Mutating a minibinder against SoxR

Our target is SoxR, a MerR family redox-sensitive transcriptional activator from Pseudonocardiaceae.

Target sequence: MNNELVSIDKISRQSGLASSALRYYERCGLISEGVKVGGRRHYPLSILHRLSVIKVCQSVGFSLAEIAELLNGTPGQDGTWRELARLRRQEIQDQIRRLNDLSELLDSAMRCPCTELPDCPSLAPQGDLARRTSEHHENSPGIRGARQLHPLG

Starting binder: MSERERIKEEIKRRLRELLAALDAGASWAEIKRKFEEADAAANPLGEYADKLMAELAVGWMVEHPDRPPPEEEKRKFVEEMRRKARKVLEALDQ

The structures and binding effects that follow may be plausible, but all are computed, not measured.

1. We mutate binder Ala54 to Pro, and predicted binding is enhanced. The alanine, in a loop, only grazes the target's Arg27, whereas proline rests against both Arg23 and Arg27. Binder Glu55 gains a salt bridge to Arg27, though Asp50 loses one to target Lys36. The ring probably helps by adding contact and stiffening the loop. This variant becomes the running best.

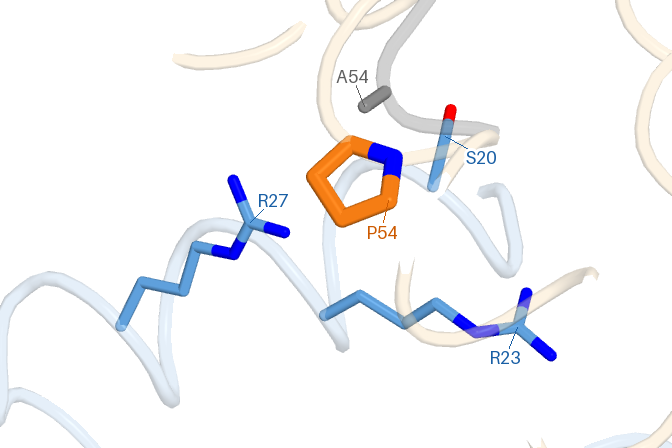
Ala54 to Pro beside target Ser20, Arg23 and Arg27, with the old side chain gray, the new one orange and target residues blue. The close-ups each come from a single predicted structure, whose polar contacts are dashed; the description keeps to bonds found in a majority of the models.

2. Introduced into this binder, Glu63 to Phe severely impairs predicted binding. The glutamate, on helix 4, hydrogen-bonds to the backbone of target Leu64, while its own backbone bonds to target Gln58. Phenylalanine cannot make that side-chain bond, which may matter, but this variant cannot be reliably placed on the target. We keep Glu63.

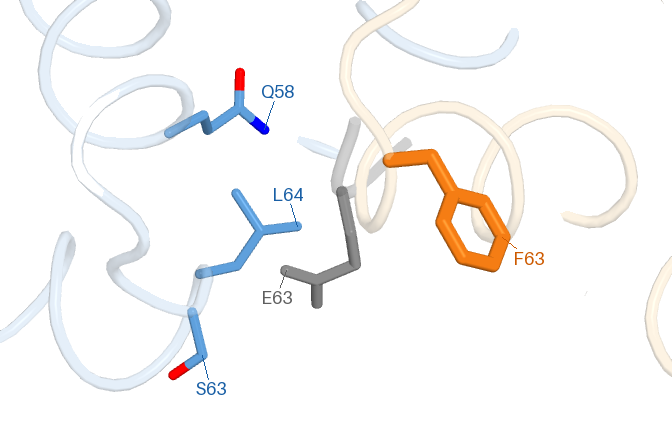
Glu63 to Phe, laid onto the earlier pose, near target Gln58, Ser63 and Leu64.

3. With Ala49 to Asp, the predicted affinity of the running best is retained. On binder helix 3, a faint contact with target Arg23 gives way to a salt bridge with target Arg41. But binder Asn43 loses its hydrogen bond to Arg23, so gains and losses may cancel. Ala49 stays.

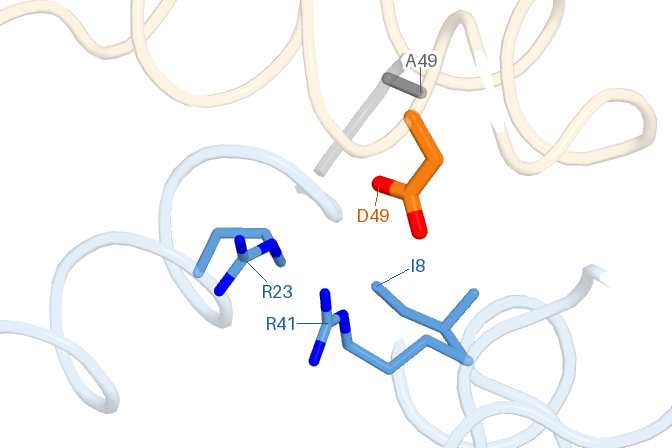
Ala49 to Asp, with target Ile8, Arg23 and Arg41.

4. Against the target, the Met53 to Tyr form is predicted to perform on a par with the running best. The binder's loop methionine brushes target Ser20 and Arg23, and tyrosine brushes only Ser20. The Glu55 bridge to target Arg27 disappears without evident cost. The ring seems to find nothing useful, and we keep methionine.

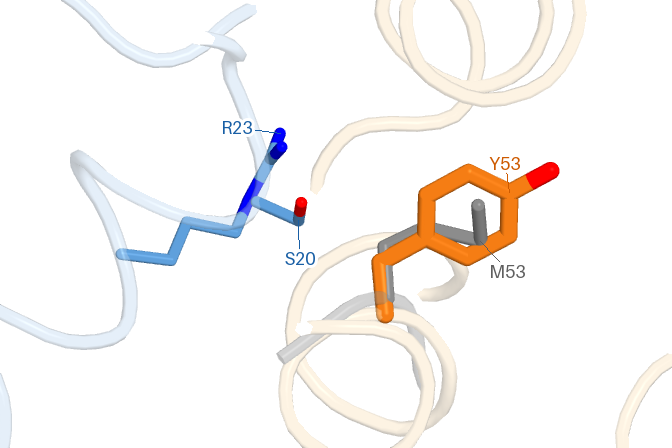
Met53 to Tyr, with target Ser20 and Arg23.

5. We mutate binder Pro44 to Phe, and predicted binding is diminished. Either residue lies against target Arg40, but neighboring binder Asn43 now loses its hold on target Ile8 and Asp9. Proline may shape this loop so that the asparagine reaches its partners, and it stays.

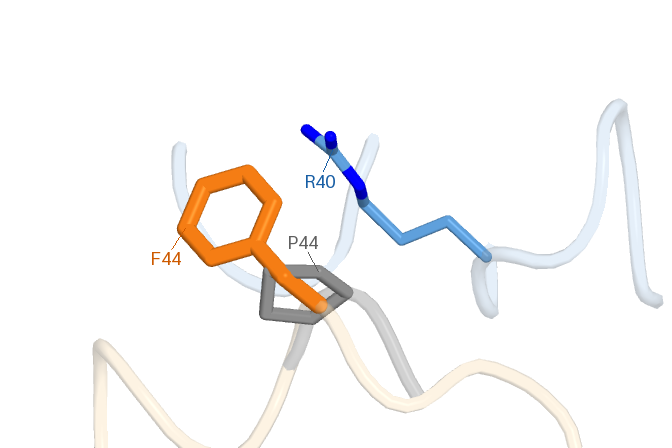
Pro44 to Phe, beside target Arg40.

6. When introduced, Ala49 to Ile has essentially no effect on predicted binding. Isoleucine leans more fully on target Arg23, but binder Asn43 loses contacts with target Ile8 and Arg23, and Pro44 leaves target Arg40. Again we seem to trade one contact for another, so the mutation is set aside.

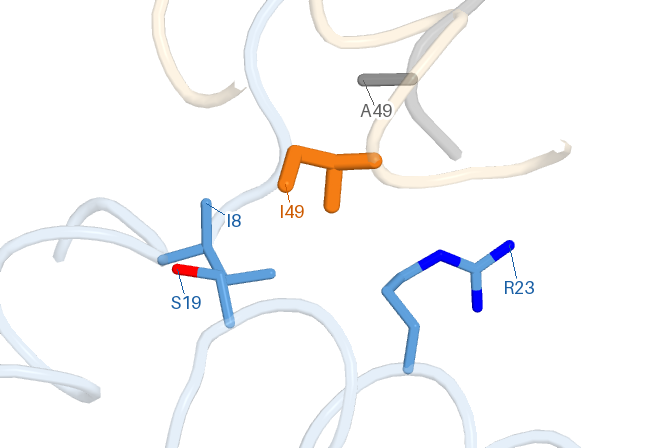
Ala49 to Ile, with target Ile8, Ser19 and Arg23.

7. For Arg67 to Glu, computed affinity stays about level with the running best. Neither residue, in this binder loop, makes a lasting contact with the target, which is presumably why reversing the charge matters so little. We retain arginine.

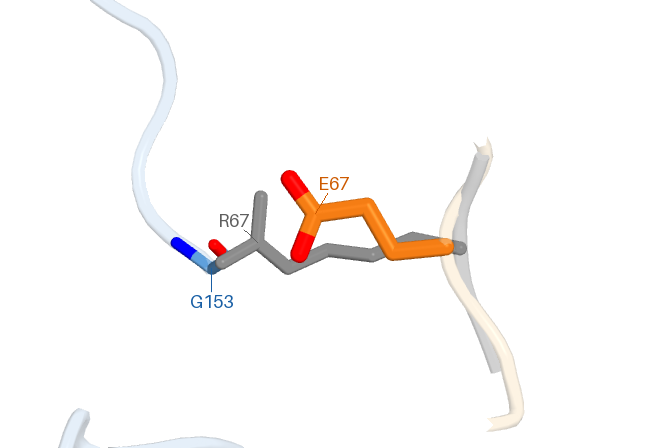
Arg67 to Glu, with target Gly153.

8. The Asp50 to Phe form is predicted to perform worse than the running best. From binder helix 3, aspartate makes salt bridges with target Arg23 and Arg41. Phenylalanine touches both, plus target Glu26 and Arg27, but cannot pair charges, and binder Glu55 loses its bridge too. On this basic patch, broader contact apparently cannot replace a negative charge. Asp50 stays.

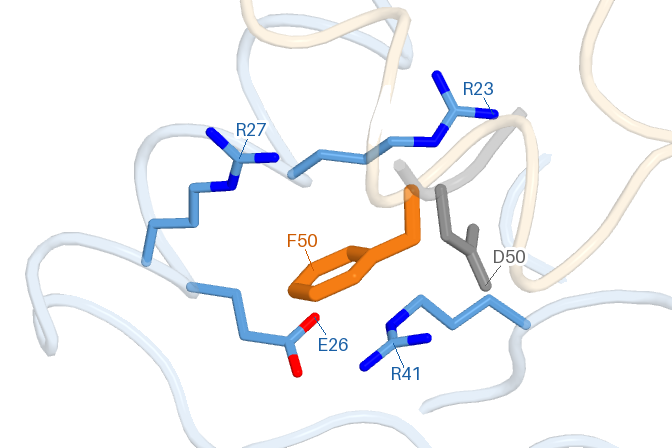
Asp50 to Phe, among target Arg23, Glu26, Arg27 and Arg41.

9. We mutate binder Ala49 to Leu, and predicted binding is preserved. Like alanine, leucine only skims target Arg23. Binder Val58 gains contact with target Tyr24, while the backbone hydrogen bond between binder Gly46 and target Gly39 is among the losses. Position 49 seems to tolerate acidic and hydrophobic residues without rewarding either, so we keep alanine.

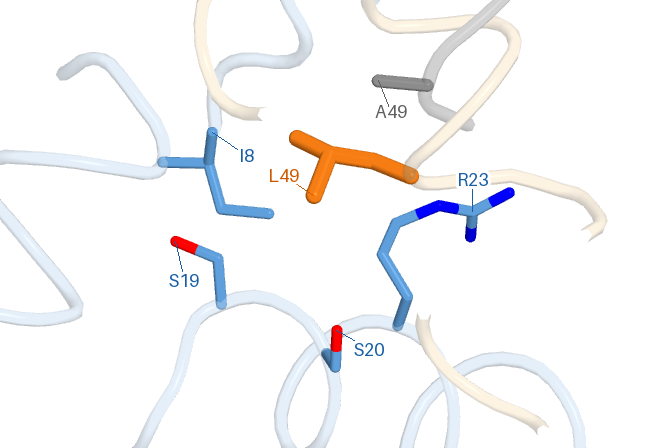
Ala49 to Leu, with target Ile8, Ser19, Ser20 and Arg23.

10. In this binder, Asp39 to Tyr impairs predicted binding. The aspartate, on helix 2, hydrogen-bonds to the backbone of target Ser19 and Ser20. With tyrosine the binder docks differently, and the ring lies against target Tyr24 and Leu64. It is probably too bulky for the original site, and we do not keep it.

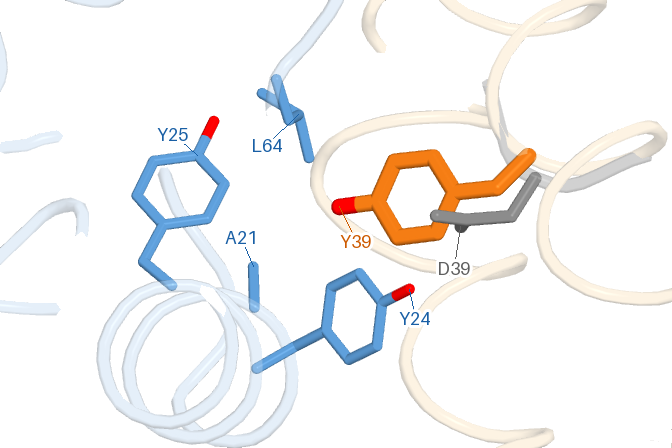
Asp39 to Tyr, with the old binder laid onto the new pose, near target Ala21, Tyr24, Tyr25 and Leu64.

11. With Asp39 to Ser, predicted affinity improves over the running best. Serine keeps the hydrogen bonds to target Ser19 and Ser20, while binder Met53 settles against Ser20 and Asp50 regains target Lys36. This suggests that the site needs a small hydrogen-bonding group rather than a charge. We carry Ser39 forward alongside Pro54.

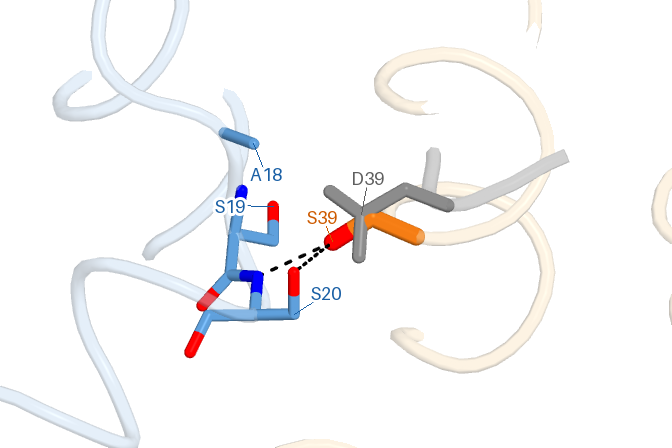
Asp39 to Ser, beside target Ala18, Ser19 and Ser20.

12. Against the target, the Asn43 to Tyr form is predicted to perform far worse than the running best. On binder helix 2, asparagine hydrogen-bonds to target Asp9, Ser19 and Arg23. Tyrosine still touches target Ile8 and Asp9 but makes none of those bonds, and binder Ser39 and Gly46 lose bonds as well. The compact amide, both donor and acceptor, looks hard to replace, and we keep it.

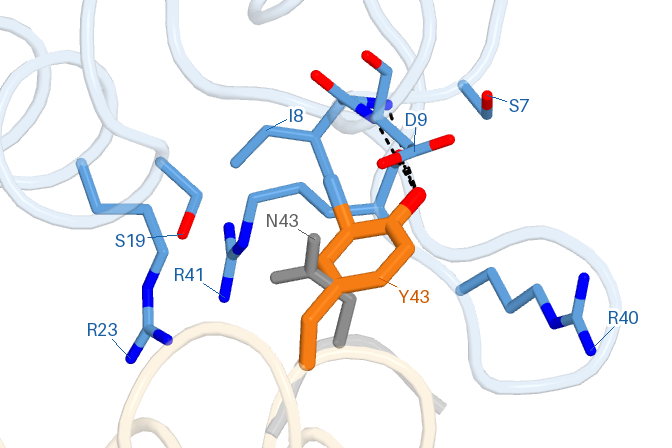
Asn43 to Tyr, with target residues including Ile8, Asp9, Ser19 and Arg23.

13. We mutate binder Asn43 to Met, and predicted binding is sharply diminished. No trustworthy arrangement of the complex emerges, so we cannot inspect new contacts. Methionine is slimmer than tyrosine but also lacks the amide, suggesting that the lost hydrogen bonds matter beyond bulk alone. Asn43 stays.

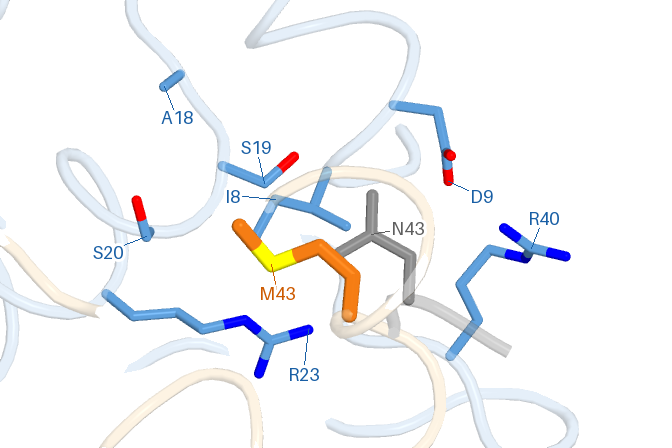
Asn43 to Met, laid onto the earlier pose, near target Ile8, Asp9, Ser19 and Arg23.

14. When introduced, Glu47 to Tyr greatly impairs predicted binding. The glutamate, on binder helix 3, rests against target Lys36, and with tyrosine the binder's placement becomes uncertain. Charge complementarity may contribute, but that modest contact does not explain so large a drop. We retain glutamate.

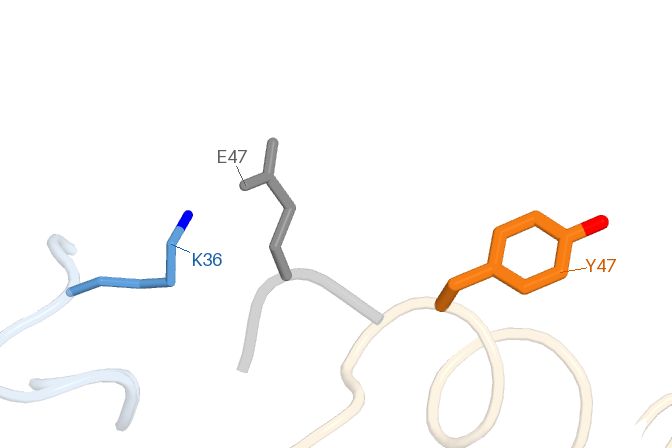
Glu47 to Tyr, laid onto the earlier pose, beside target Lys36.

15. For Gly59 to Ala, computed affinity improves over the running best. Glycine makes no persistent target contact, whereas alanine's methyl group meets target Tyr24 and may also steady binder helix 4. The interface adjusts, with binder Ser39 exchanging its bonds to the backbone of target Ser19 and Ser20 for one to Arg23. We keep this mutation.

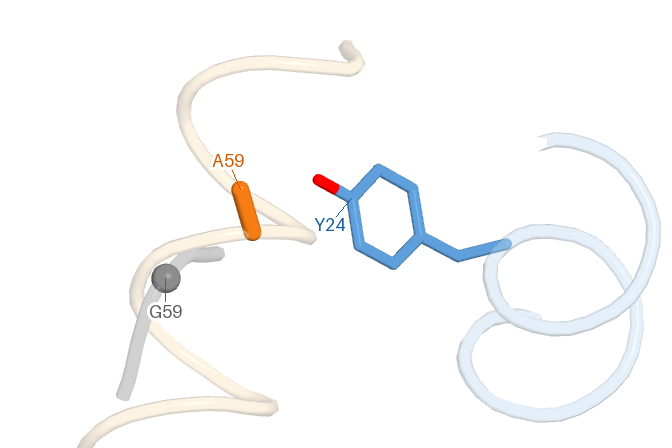
Gly59 to Ala, beside target Tyr24.

The best design overall combines Ala54 to Pro, Asp39 to Ser and Gly59 to Ala. It is predicted to bind far better than the starting binder, with a confidently modelled interface.

Final binder: MSERERIKEEIKRRLRELLAALDAGASWAEIKRKFEEASAAANPLGEYADKLMPELAVAWMVEHPDRPPPEEEKRKFVEEMRRKARKVLEALDQ

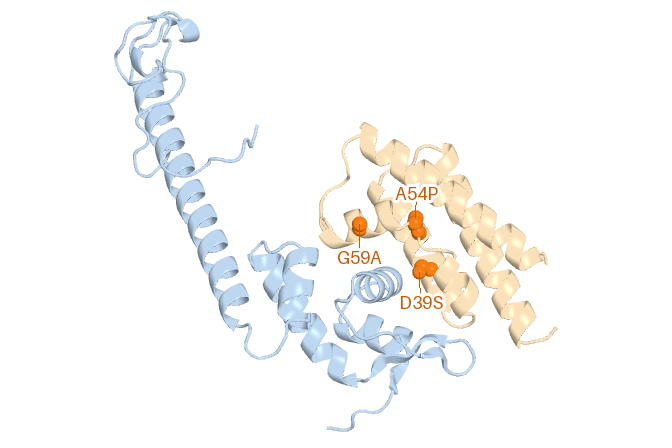
The final complex, with the target pale blue, the binder pale orange and side chains that differ from the start as orange spheres.

So what does SoxR want from a binder? The predictions favor a polar core: asparagine at binder position 43, bonding to target Asp9, Ser19 and Arg23, and a small hydrogen-bonding residue, serine, at 39. They favor aspartate at binder position 50, facing target Lys36 and Arg41, and keeping glutamate at 47 and 63.

Around that core, they favor proline at binder positions 44 and 54, and alanine at 59, which joins binder Val58 and Val62 in a nonpolar patch against target Tyr24. Binder positions 49, 53 and 67 tolerate the mutations tried but gain nothing from them. Above all, the predictions argue against giving up hydrogen bonds or charge pairs for bulk: aromatic rings at binder positions 39, 43, 44, 47, 50 and 63 all weaken modelled binding, as does methionine at 43.